Designing a minibinder for the copper chaperone PCu(A)C

Target, PCu(A)C from Oceanospirillaceae: MKKLIIAATLSVCALPAWAEVSVSEAYVRAVPANQINSAAFMTLTNKGESDLALISATSSAAKTVELHTHQHDNGVMRMRRIDEIQLPAGEAVTLQPGGLHVMLIGLTQPLNPDQNVDLTLKFSDNSEEVLNVPVKSVVGMMPNKTPHAQHHNTNQ

Starting binder: DLKKLEKTAKKIAKELKKILKTAKSKKELRKKYDKFQKKNYKALMALLKFRIEAEKKPPSKRSKKARKAKKAVDAVFDLVAYAFFILYND

All structures and outcomes here are computed predictions about the binding interface, not measurements.

1. Q: Does the R51Q/F84N variant weaken or strengthen predicted binding relative to the starting design?
A: It weakens it greatly. In binder helix 2, R51 forms a salt bridge with target E66, which neutral glutamine gives up. In helix 3, F84 lies against target R29, N37, S38, A39 and M103, whereas the smaller asparagine only grazes R29 and N37. The binder also shifts position. Either loss could be responsible.

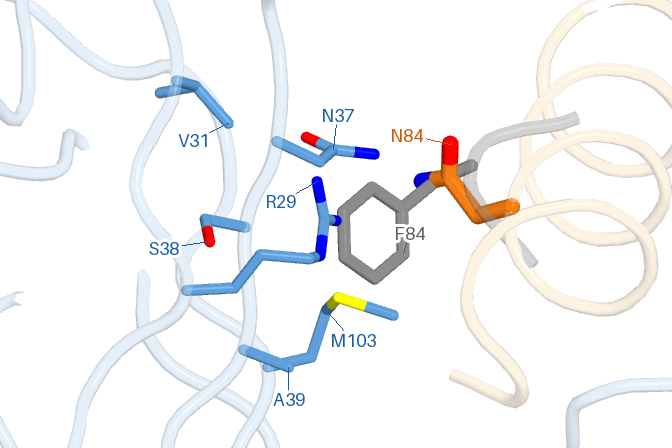
F84N near target R29, N37, S38, A39 and M103, with the old side chain gray, the new one orange and target residues blue. In every panel, a dashed line is a polar contact in that particular model; only those that persist from model to model count as bonds in the text.

2. Q: If we swap in N89M and D90Q, is the binder predicted to hold on any differently?
A: Yes, it holds on better. In the binder's terminal loop, N89 hydrogen-bonds to target R29 and touches P97. Methionine trades that bond for packing against target F41, M79, P97 and H101, a largely nonpolar patch that plausibly suits it. Position 90 has no steady contact before or after, though its lost charge could matter. This variant becomes the current lead.

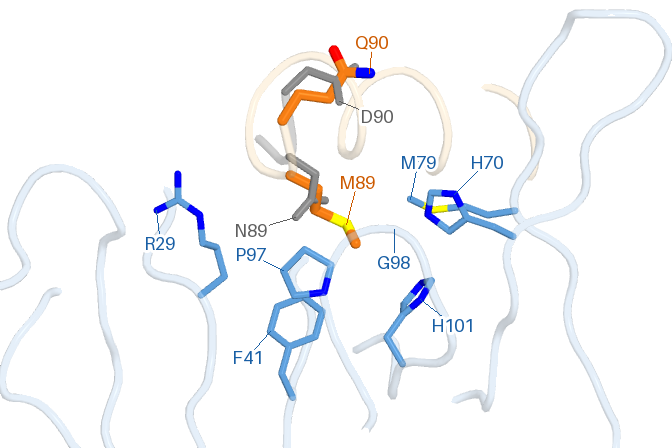
N89M and D90Q with target R29, F41, M79, P97 and H101.

3. Q: What is the predicted binding consequence of Y41Q with F85L?
A: Negligible. Binder position 41, in helix 2, exchanges contact with target I36 for N34 in the same loop. In helix 3, leucine keeps F85's contacts with target H70, M77 and M79, losing G98, so a smaller hydrophobic group may suffice there. The current lead stays.

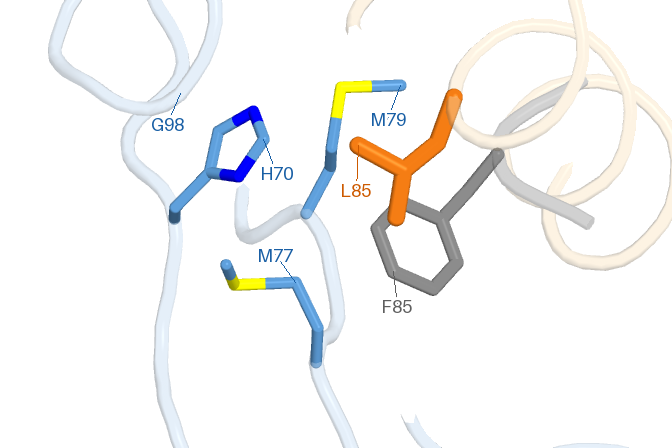
F85L beside target H70, M77, M79 and G98.

4. Q: Do L48F and D78S weaken or strengthen modelled binding?
A: They weaken it sharply. L48, in binder helix 2, rests against target K63 and I105, while the bulkier phenylalanine meets I36 and I105. In helix 3, serine abolishes the salt bridge between binder D78 and target R78. The lost charge pair is a plausible cause, but the ring may also fit poorly.

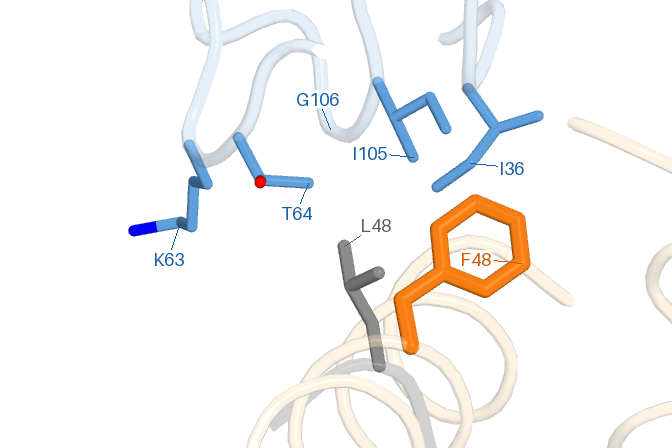
L48F among target I36, K63 and I105.

5. Q: With R51E and Y88H swapped in, does the predicted hold change?
A: Yes, it loosens. Glutamate at binder position 51 loses the salt bridge and carries the same charge as target E66. In helix 3, histidine keeps Y88's backbone hydrogen bond and packing with target R29, but no longer reaches V31, P32 or Q35. The binder shifts, and both mutations may contribute.

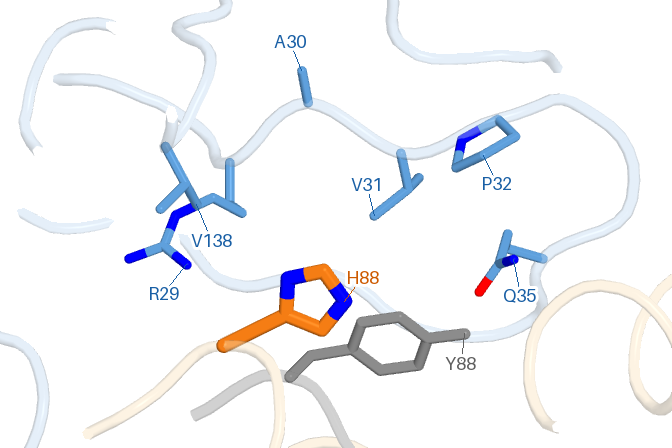
Y88H near target R29, V31, P32 and Q35.

6. Q: How would you sum up the predicted binding effect of R30I with L48R?
A: Steep decline. No reliable bound arrangement emerges, so the new contacts are unknown. Beforehand, R30 in binder helix 2 only brushes target P32. Arginine at 48 would put a positive charge beside target K63 and hydrophobic I105, which seems the likelier problem.

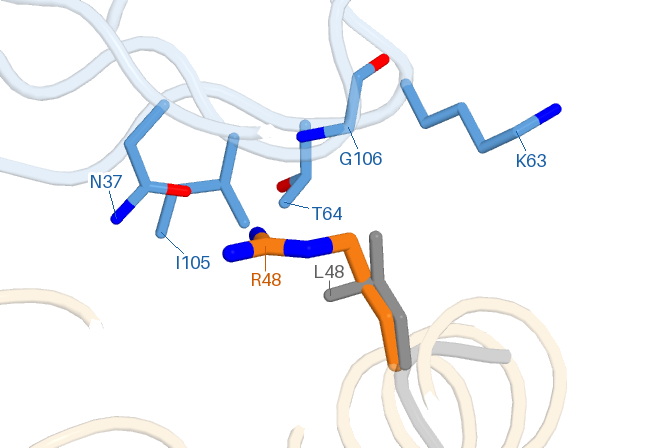
L48R laid onto the earlier design's pose, near target K63 and I105.

7. Q: Is binding expected to weaken or strengthen with F77L and F84V?
A: It weakens. Both mutations shrink aromatic residues in binder helix 3. Position 77 loses contact with target I105, and position 84 keeps target N37 but loses S38, A39 and M103. Staying hydrophobic is apparently not enough, as reach seems to matter at one or both sites.

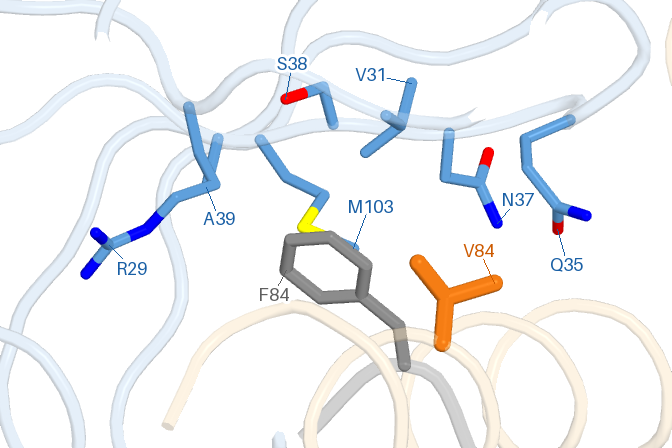
F84V facing target N37, S38, A39 and M103.

8. Q: If we introduce D78W and V80Y, does the modelled grip change?
A: Yes, it loses much of its hold. Both sit in binder helix 3. Tryptophan touches target M79 but sacrifices the salt bridge to target R78, while tyrosine contacts target I36 just as valine does. The added bulk evidently does not compensate, and as in variant 4, the lost charge pair is a suspect.

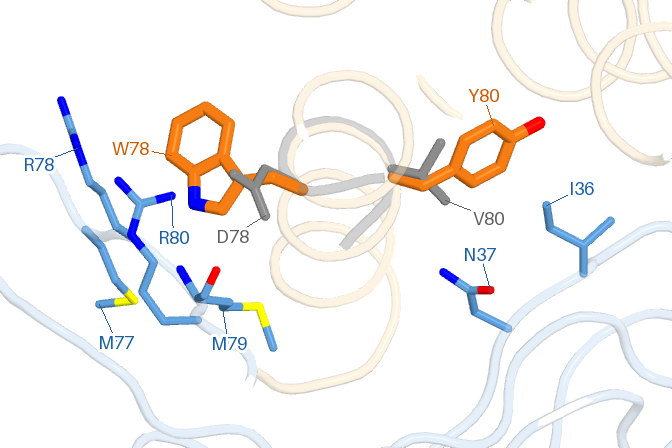
D78W and V80Y with target I36, R78 and M79.

9. Q: Briefly, what do Q37S and L48D do to predicted binding?
A: Major decline. Q37, in binder helix 2, hydrogen-bonds to target Q35 and the I36 backbone, whereas the shorter serine bonds to the N34 backbone. Aspartate at 48 gains a hydrogen bond to target T64 but gives up packing against K63 and I105, probably a poor exchange.

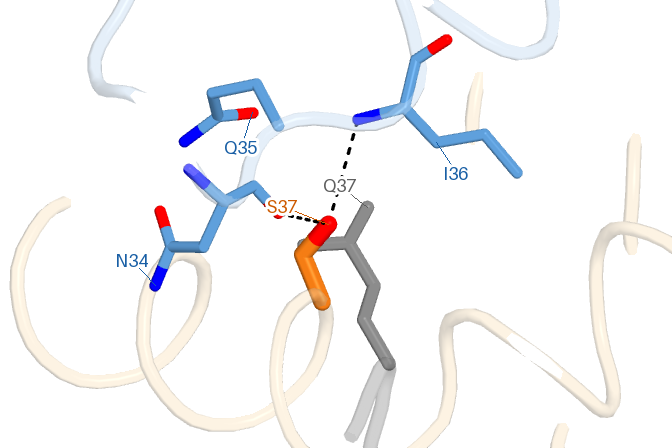
Q37S beside target N34, Q35 and I36.

10. Q: Do L44Y and R51H weaken or strengthen computed binding?
A: They weaken it considerably. In binder helix 2, L44 only skims target I36, while tyrosine packs against it and hydrogen-bonds to target N37. Histidine at 51 reduces the salt bridge with target E66 to a hydrogen bond. Being shorter and mostly uncharged, it may be a poor substitute for arginine, though tyrosine's bulk could also cost something.

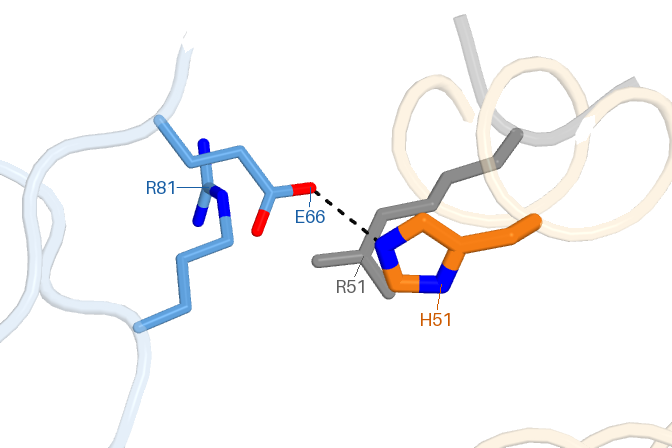
R51H with target E66 and R81.

11. Q: If we swap in I52D and K71R, is the hold predicted to differ?
A: Yes, it is firmer. I52, in binder helix 2, lies against target K63 and T64. Aspartate stays against T64 and adds a hydrogen bond to it, which may outweigh having the like charge of target E66 nearby. Position 71, in helix 3, makes no steady contact either way. Binder Y41 also gains a hydrogen bond to the target's L107 backbone. This becomes the current lead.

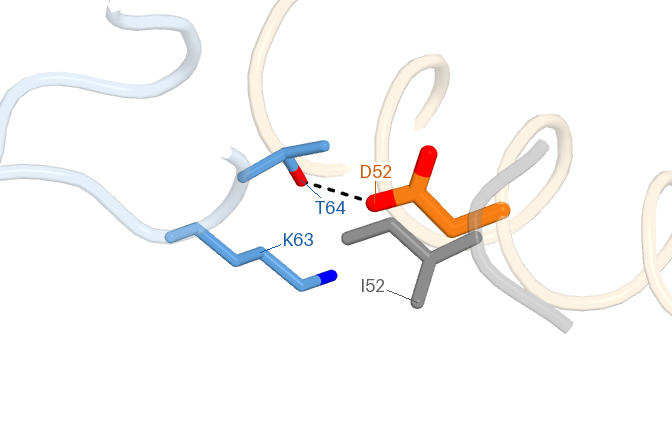
I52D next to target K63 and T64.

12. Q: What verdict describes the predicted binding consequence of K38E with M45Q?
A: Decline. In binder helix 2, glutamate at 38 reverses the charge and retains little of lysine's contact with target N34. Glutamine at 45 keeps methionine's contact with target I36 and hydrogen-bonds to K63, but loses G106. The new bond apparently cannot offset the other changes.

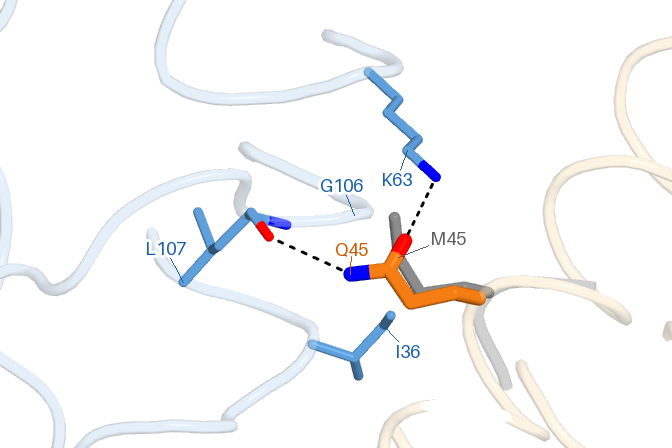
M45Q among target I36, K63 and G106.

13. Q: Does Q37F with Y88Q weaken or strengthen predicted binding?
A: It weakens it substantially. Phenylalanine at binder position 37 still touches target Q35 and I36, but its side chain cannot hydrogen-bond to the I36 backbone. Glutamine at 88 bonds to target R29 but lacks tyrosine's packing against R29 and V31. Either the lost bond or the lost ring could explain this.

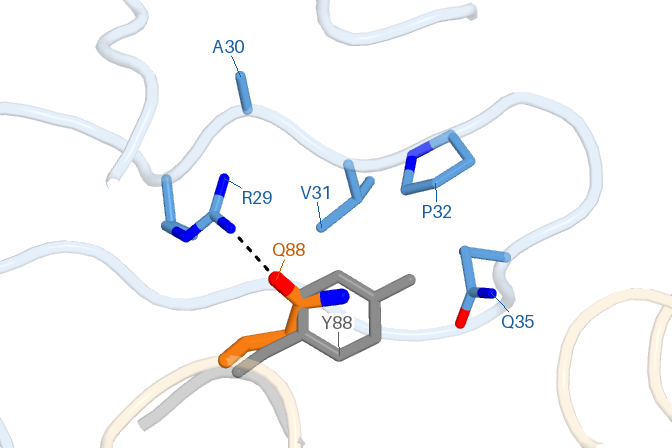
Y88Q near target R29 and V31.

14. Q: With R51D and M89F in place, is the binder expected to hold on differently?
A: Yes, far more poorly, and no dependable bound arrangement is found. Aspartate at binder position 51 would face target E66 with a like charge, next to the binder's own D52. A rigid ring at 89 might not fit where flexible methionine meets target F41, M79, P97 and H101. Both explanations are tentative.

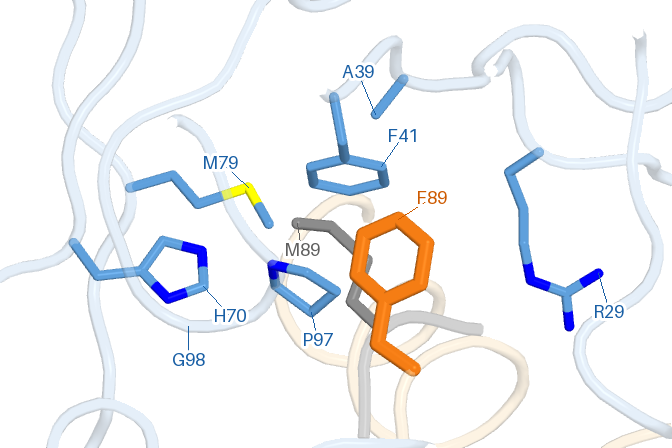
M89F with target F41, M79, P97 and H101.

15. Q: What is the predicted binding consequence of L44M with A81F?
A: Improvement. Methionine at binder position 44 keeps leucine's contact with target I36. In helix 3, A81 hardly reaches target N37, M79 and M103, whereas phenylalanine presses against these and also H68 and I105. Filling this space over the target's strands probably explains the gain, although neither mutation is tested alone. This becomes the current lead.

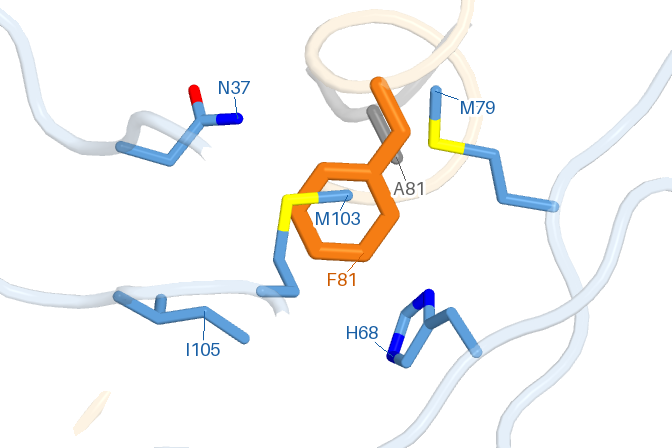
A81F among target N37, H68, M79, M103 and I105.

Variant 15 is the best design overall. It carries L44M, I52D, K71R, A81F, N89M and D90Q, has a confidently modelled interface, and is predicted to bind far better than the starting design.

Final binder: DLKKLEKTAKKIAKELKKILKTAKSKKELRKKYDKFQKKNYKAMMALLKFRDEAEKKPPSKRSKKARKAKRAVDAVFDLVFYAFFILYMQ

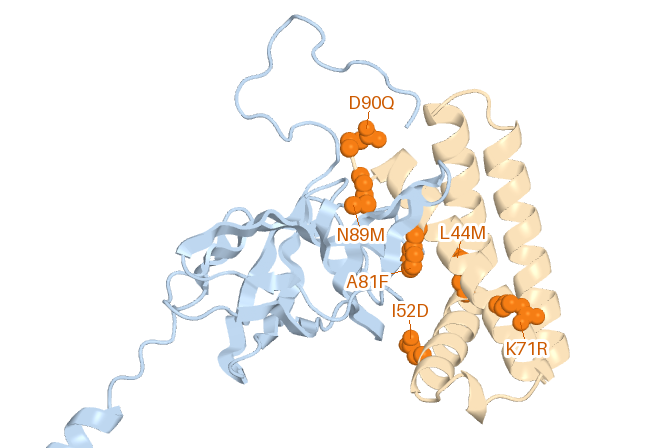
The final complex, with the target pale blue, the binder pale orange and side chains that differ from the start as orange spheres.

What does this target want from a binder? Since the mutations come in pairs, preferences at single positions are inferences. The predictions favor large hydrophobic side chains over the target's strands: binder F81 against H68, M79, M103 and I105, F84 against N37 to A39, and F77 and L48 against I105. Binder position 85 seems to accept phenylalanine or leucine, and methionine suits position 89, beside target F41 and P97.

Around this core, the predictions favor salt bridges from binder R51 to target E66 and from binder D78 to target R78, plus a hydrogen bond from binder D52 to target T64. Along the target loop from V31 to I36, they favor a hydrogen-bonding glutamine at binder position 37, tyrosine at 88 and methionine at 45.

They argue against breaking either salt bridge, placing charge or a ring at binder position 48, and shrinking the aromatics at 77, 84 and 88. Extra bulk looks most promising where it fills open space without displacing an existing interaction.